Nanobody replacements against an EthD domain-containing protein

Target, an EthD domain-containing protein from Alphaproteobacteria: MSREDFVRHWLDVHVPMCHAVPGLRGYAVSAIVEQQSRPDVSVLPMGEFDGVAQVWFDSLEARAAAGASAEGKRWHADGGTIIGGIRMFVTKEYAVVPLSANRPRYKTLSVIKRRDGLTSEQFHHEWRDIHAPMAQAVPELRGFTLSEVVEEQFRADIAPFKLDGPVDGFTESWWDSPQSRARMVASDEGKAWFAHGSTFIGHIRSVLLEERVIVPVQASAAA

Starting nanobody (VHH): QVQLQESGGGLVQTGGSLRLSCKASGRTKSIILEAWSRQAPGKQREFVASIRTNTGTAYYSGSVKGRFTVSRDNAKETVYLQMNDLKPEDSAVYYCAAIALSPNRKRSSFYFYWGRGTQVTVSS

The site lay mainly on two helical stretches of the target, I130 to A137 and D188 to W193, with V97 on a nearby strand. It offered a nonpolar patch around P133, M134, A192 and W193, the amide of Q136, and the acidic pair D188 and E189. The binder's CDR3 covered the patch and the acids, while CDR1, CDR2 and framework F47 gathered around target Q136 and A137.

All structures and binding outcomes here were computed predictions, and none was measured at the bench. Residues are numbered sequentially along each chain, not by an antibody scheme. Each mutant was made from and compared with the current lead, initially the starting nanobody. Replacements always refer to the binder.

Mutant 1. I32V+L101R was predicted to be deleterious. In the current lead, CDR1 I32 rested on target A137, and CDR3 L101 lay against target D188 and E189. Valine shortened the first side chain, while arginine offered a charge that could in principle pair with the acids. The mutant could not be placed reliably, so there was no evidence that it did.

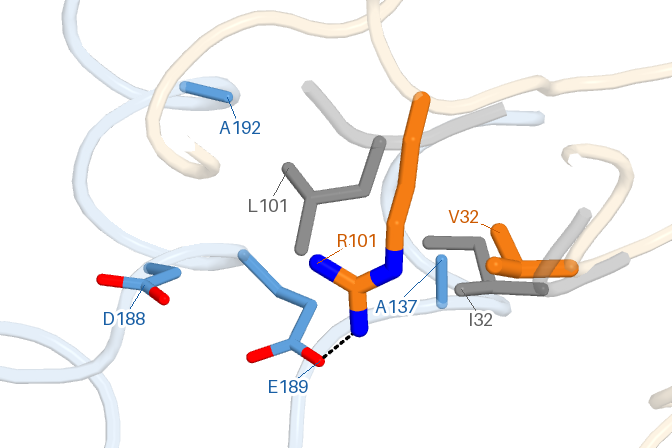
L101R and I32V near target A137, D188, E189 and A192, with old side chains gray, new ones orange and target residues blue. Here and below, any dashes link polar atoms that lie close in one sampled model; the text counts only contacts that most of the models share.

Mutant 2. P103H+F110L, both in CDR3, was also predicted to be deleterious. P103 had touched target D188, and F110 had spanned target M134, E189, A192 and W193, linking both helical stretches. No dependable model of the new complex emerged. Losing either proline's rigidity or the broad aromatic face may have contributed.

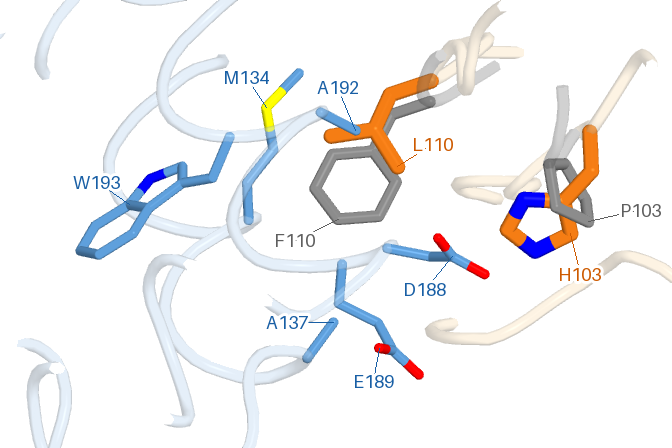
F110L and P103H beside target M134, D188, E189, A192 and W193.

Mutant 3. The prediction for R52I+L101V was deleterious. CDR2 R52 had hydrogen-bonded to the backbone of target Q136 and V138, which an isoleucine side chain cannot do. Valine at 101 had less reach than leucine toward target D188 and E189. With the mutant's placement uncertain, neither change could be singled out.

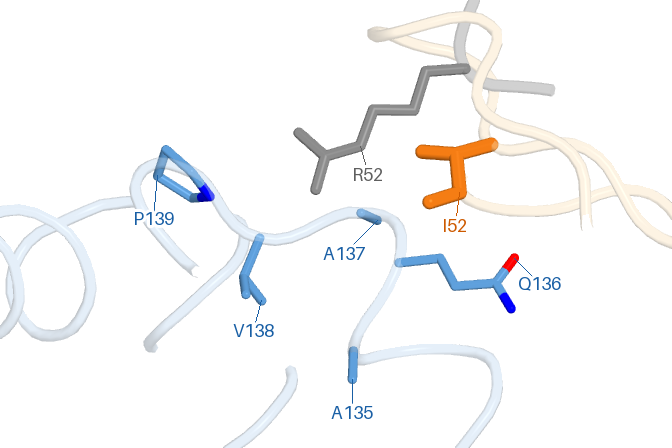
R52I alongside the target stretch from A135 to P139.

Mutant 4. Y59I+F110W was predicted to have a deleterious effect. CDR2 Y59 had leaned on target V97 and Q136, while F110 occupied the nonpolar patch around target M134 and W193. The replacements removed one aromatic ring and enlarged the other, but the resulting complex was too uncertain to show how either fitted.

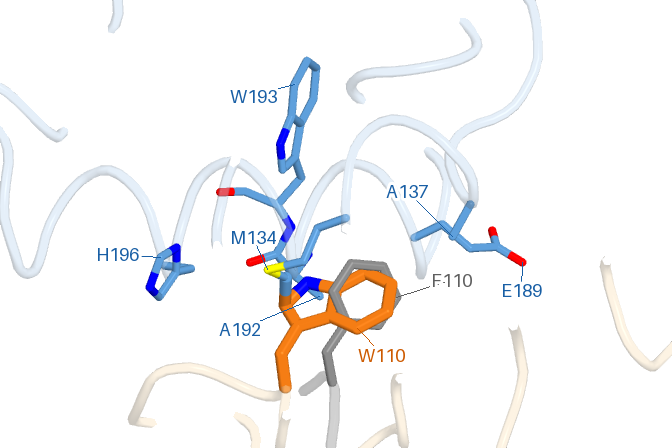
F110W with target M134, A137, E189, A192, W193 and H196.

Mutant 5. Pairing the CDR3 replacements L101I+S108V was predicted to be deleterious. Both original residues had contacted target D188, S108 through a hydrogen bond. Valine has no hydroxyl to offer that acid, and both new side chains branch close to the backbone, which might have disturbed the loop. No trustworthy new contacts were available to test this.

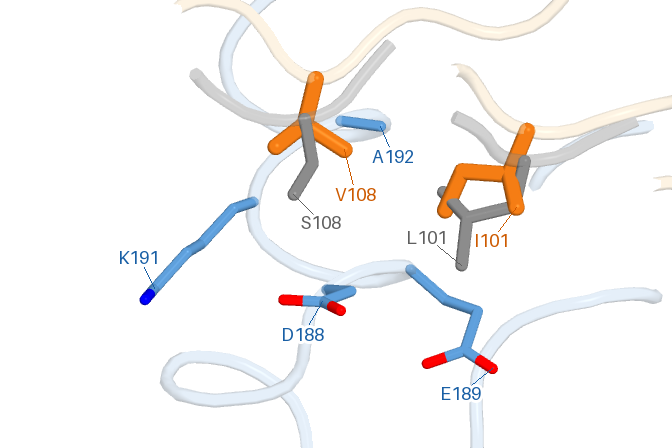
L101I and S108V next to target D188, E189, K191 and A192.

Mutant 6. I99Y+F110G came out as deleterious in the prediction. CDR3 I99 had sat against target P133, and tyrosine was considerably bulkier. Glycine removed the entire side chain that had covered target M134, A192 and W193. The binding mode was unresolved, though crowding at one position and a cavity at the other were plausible costs.

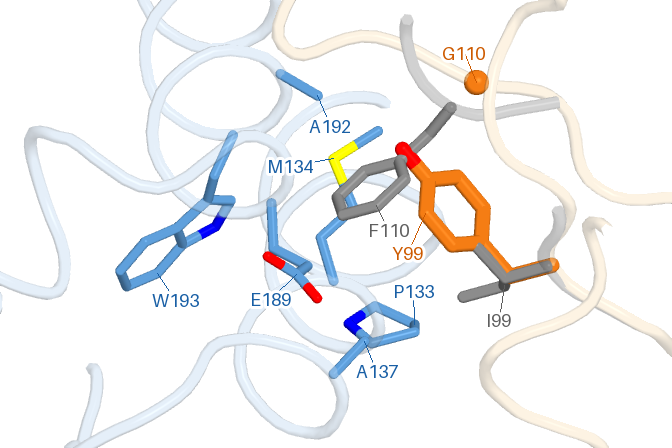
I99Y and F110G laid onto the earlier design's pose, with target P133, M134, A192 and W193.

Mutant 7. L33S+S50N was predicted to be deleterious. Both positions had addressed target Q136, CDR1 L33 by packing and CDR2 S50 by a hydrogen bond. Serine offered less nonpolar surface at 33, and asparagine lengthened the polar group at 50. This may have spoiled the fit around the glutamine, although the model settled on no clear arrangement.

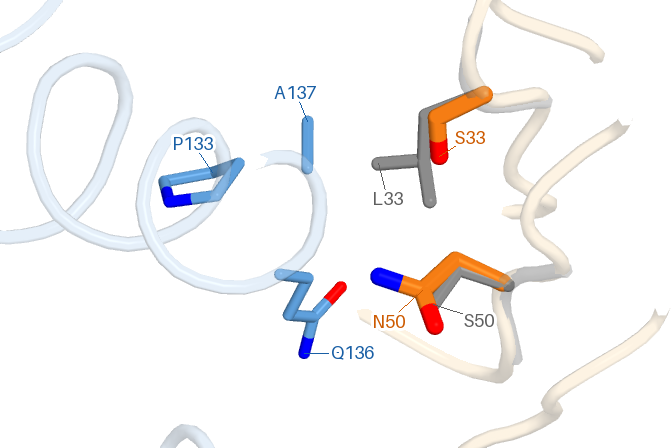
S50N and L33S overlaid on the earlier design's pose, near target P133, Q136 and A137.

Mutant 8. For L101T+S109R, the predicted effect was deleterious. Threonine put a smaller, more polar group where leucine had met target D188 and E189. CDR3 S109 had only grazed target A192, so it had little direct contact to lose. The mutant's position on the target was doubtful, leaving the cause open.

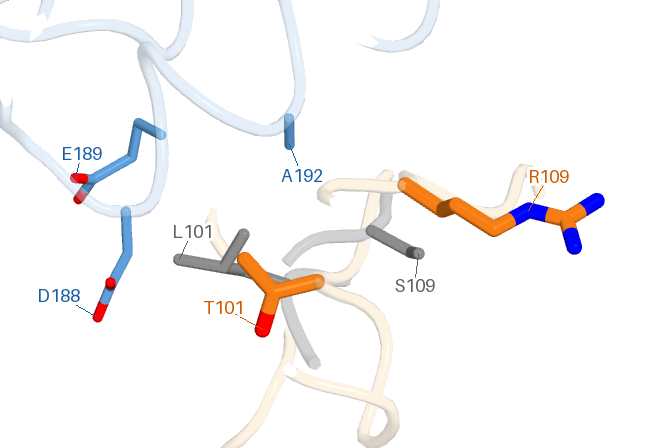
L101T and S109R superimposed on the earlier design's pose, beside target D188, E189 and A192.

Mutant 9. I99V+L101I was predicted to be deleterious too. One replacement trimmed a carbon from the side chain on target P133, and the other moved a branch in the side chain on target D188 and E189. Conservative as they were, they yielded no reliable complex, suggesting that length or shape mattered beyond hydrophobicity alone.

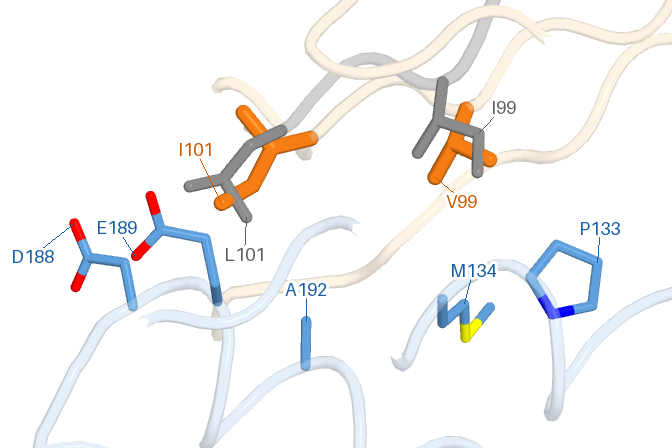
L101I and I99V with target P133, M134, D188 and E189.

Mutant 10. A deleterious result was predicted for R52F+F112I. Phenylalanine could not reproduce arginine's hydrogen bonds to the target backbone at Q136 and V138. Isoleucine replaced a CDR3 ring that had rested on target I130 and M134. Where the new side chains ended up could not be established.

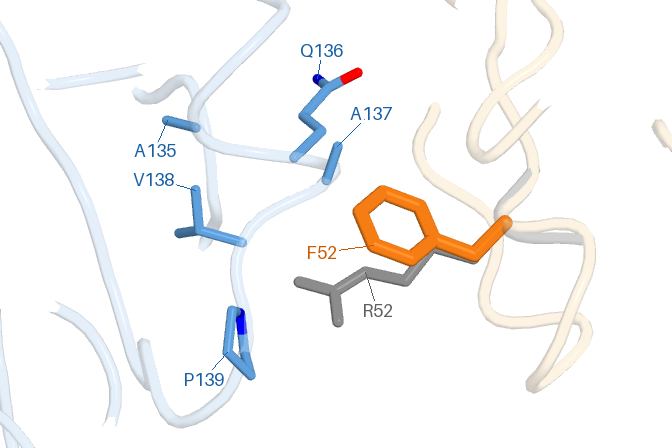
R52F laid onto the earlier design's pose, along target A135 to P139.

Mutant 11. S30R+S109R was predicted to be beneficial, and the mutant became the current lead. CDR1 position 30 had no persistent target contact before or after, and R109 merely brushed target A192, as serine had. The contacts therefore did not explain the gain, although added positive charge may have complemented the acidic part of the site. S109R had also appeared in mutant 8, so its partner replacement evidently mattered.

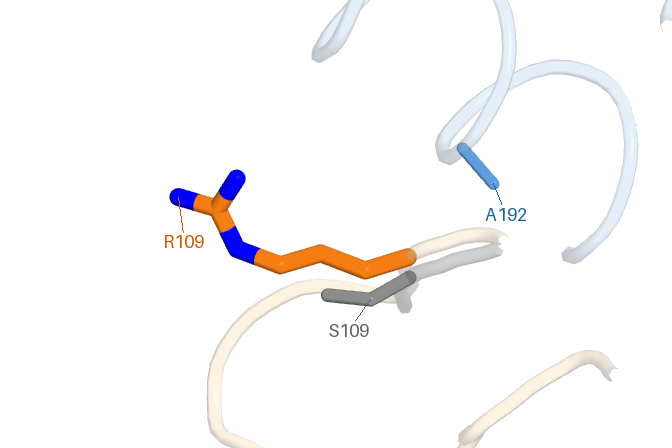
S109R beside target A192.

Mutant 12. Adding Y59I+S108P was predicted to be beneficial, and both replacements were carried forward. I59 kept the contact with target Q136 and exchanged V97 for P98. S108 had been lying against target D188 and A192, whereas proline met D188 and K191. Elsewhere, binder R105 gained a salt bridge to target D188, binder I99 reached target M134, and binder Q44 hydrogen-bonded to target R128. Proline may have held CDR3 in a favorable shape, but it was not tested alone.

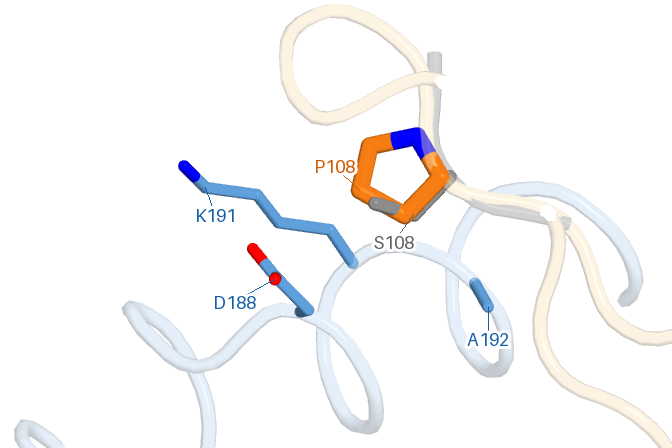
S108P near target D188, K191 and A192.

Mutant 13. L101Y+F110I was predicted to be strongly deleterious. In the current lead, L101 still lay on target D188 and E189, and F110 contacted target M134, A137, E189, A192 and W193. Adding a ring at 101 while removing one at 110 redistributed bulk across CDR3 and may have upset its fit. The model gave no credible bound arrangement.

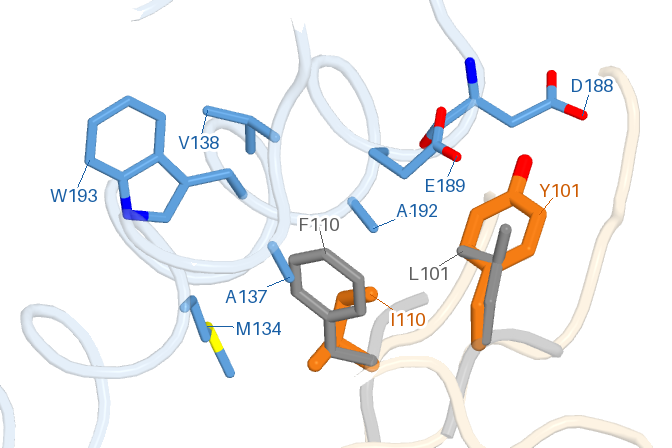
F110I and L101Y overlaid on the earlier design's pose, with target M134, D188, E189, A192 and W193.

Mutant 14. The predicted effect of L33F+F112Y was severely deleterious. F33 retained target Q136 and added A137. F112 had touched target I130 and P133, but tyrosine kept only I130, and binder I99 lost P133 as well. Reduced coverage of that proline was a possible cause, whether it arose from the new hydroxyl at 112 or the larger ring at 33.

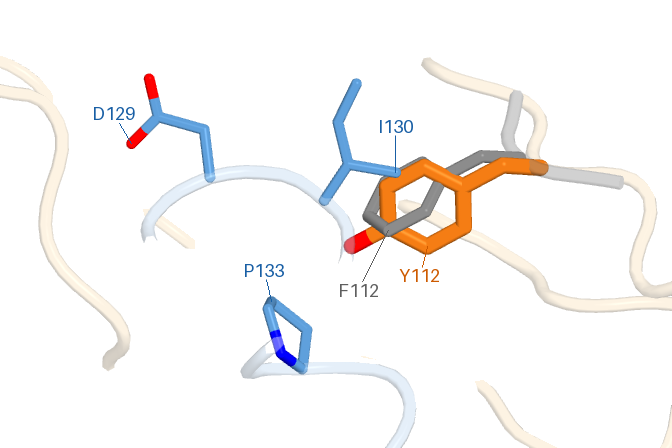
F112Y next to target D129, I130 and P133.

Mutant 15. I99Y+F110V was predicted to be highly deleterious. I99 had covered target P133 and M134, adjoining the patch under F110. As in mutant 6, a bulky tyrosine at 99 accompanied a smaller residue at 110, and the binder could not be positioned with confidence. Poorer packing around target M134, which both had shared, was one possible reason.

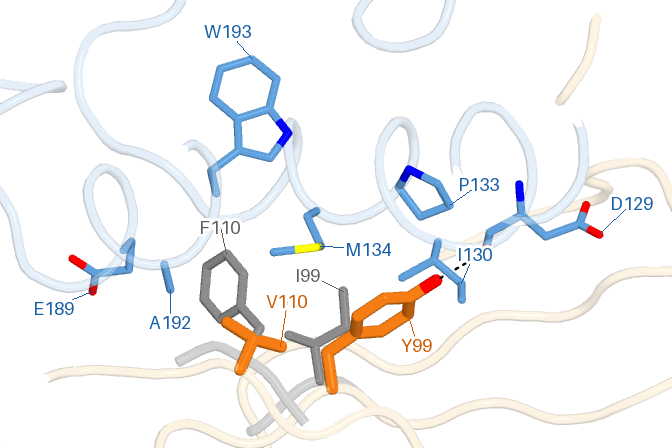
F110V and I99Y among target I130, P133, M134, A192 and W193.

Mutant 16. I32V+I99M was predicted to be beneficial and joined the current lead. M99 contacted target P133 and M134, as isoleucine had. V32 gave up firm contact with target A137 for glancing contacts with A137 and E189, while binder L33 picked up A137. Binder Q44 and R52 lost their hydrogen bonds to the target, so these appeared dispensable here. Flexible, unbranched methionine may have fitted the patch better, but the contacts did not clearly account for the gain.

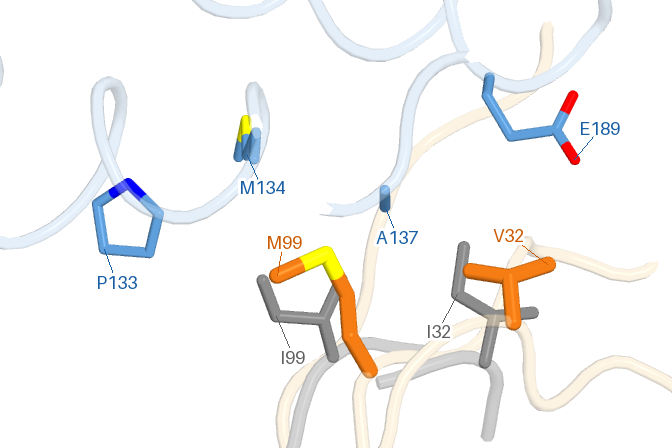
I99M and I32V with target P133, M134, A137 and E189.

Mutant 17. I59Y+F110I was predicted to be neutral, and the current lead was retained. The restored tyrosine kept target V97 and Q136 but lost P98. I110 held target M134 and A192 while giving up A137, E189 and W193. New packing of binder R52 on target Q136 and binder F112 on target I130 may have compensated. Thus F110I, part of the strongly deleterious mutant 13, was tolerated in this combination, with L101 intact.

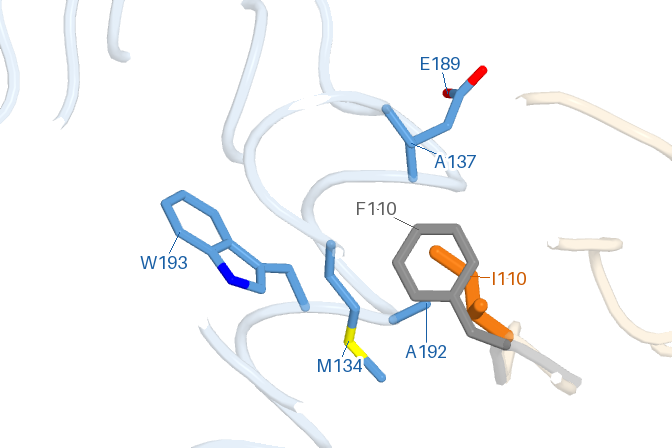
F110I beside target M134, A137, E189, A192 and W193.

The best design overall was mutant 16, carrying S30R+I32V+Y59I+I99M+S108P+S109R. Together these were predicted to be strongly beneficial relative to the start, and the interface was modelled with moderate confidence. In the final model, binder R30 formed a salt bridge with target D188 and binder R109 lay against target A195, contacts not seen when those arginines first entered the current lead.

Final nanobody: QVQLQESGGGLVQTGGSLRLSCKASGRTKRIVLEAWSRQAPGKQREFVASIRTNTGTAIYSGSVKGRFTVSRDNAKETVYLQMNDLKPEDSAVYYCAAMALSPNRKRPRFYFYWGRGTQVTVSS

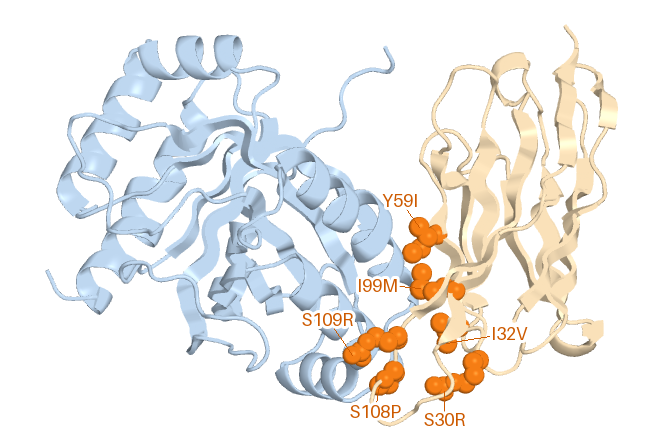
The whole final complex, with the target pale blue, the binder pale orange and side chains that differ from the start as orange spheres.

For this target, the predictions favored a nonpolar CDR3 surface across the two helical stretches: methionine at 99 on target P133 and M134, phenylalanine at 112 on M134, and phenylalanine at 110 reaching from M134 to W193, with isoleucine at 110 tolerated in one setting. At target D188 and E189, they favored binder L101 and P108 for packing, with R30 and R105 supplying positive charge to D188. Target Q136 was best enclosed by the binder's hydrophobic L33, F47 and I59, plus a small hydrogen-bonding serine at 50.

Because replacements came in pairs, the cautions apply to combinations. Every mutant that replaced binder L101 was predicted to be deleterious, even with isoleucine. So were both that replaced R52, although its hydrogen bonds were absent from the final model. The predictions also disfavored pairs that placed tyrosine at 99 or altered L33, S50 or F112. On balance, they favored keeping L101 and the close fit around target Q136 and M134, with arginines at neighboring loop positions facing the acidic edge.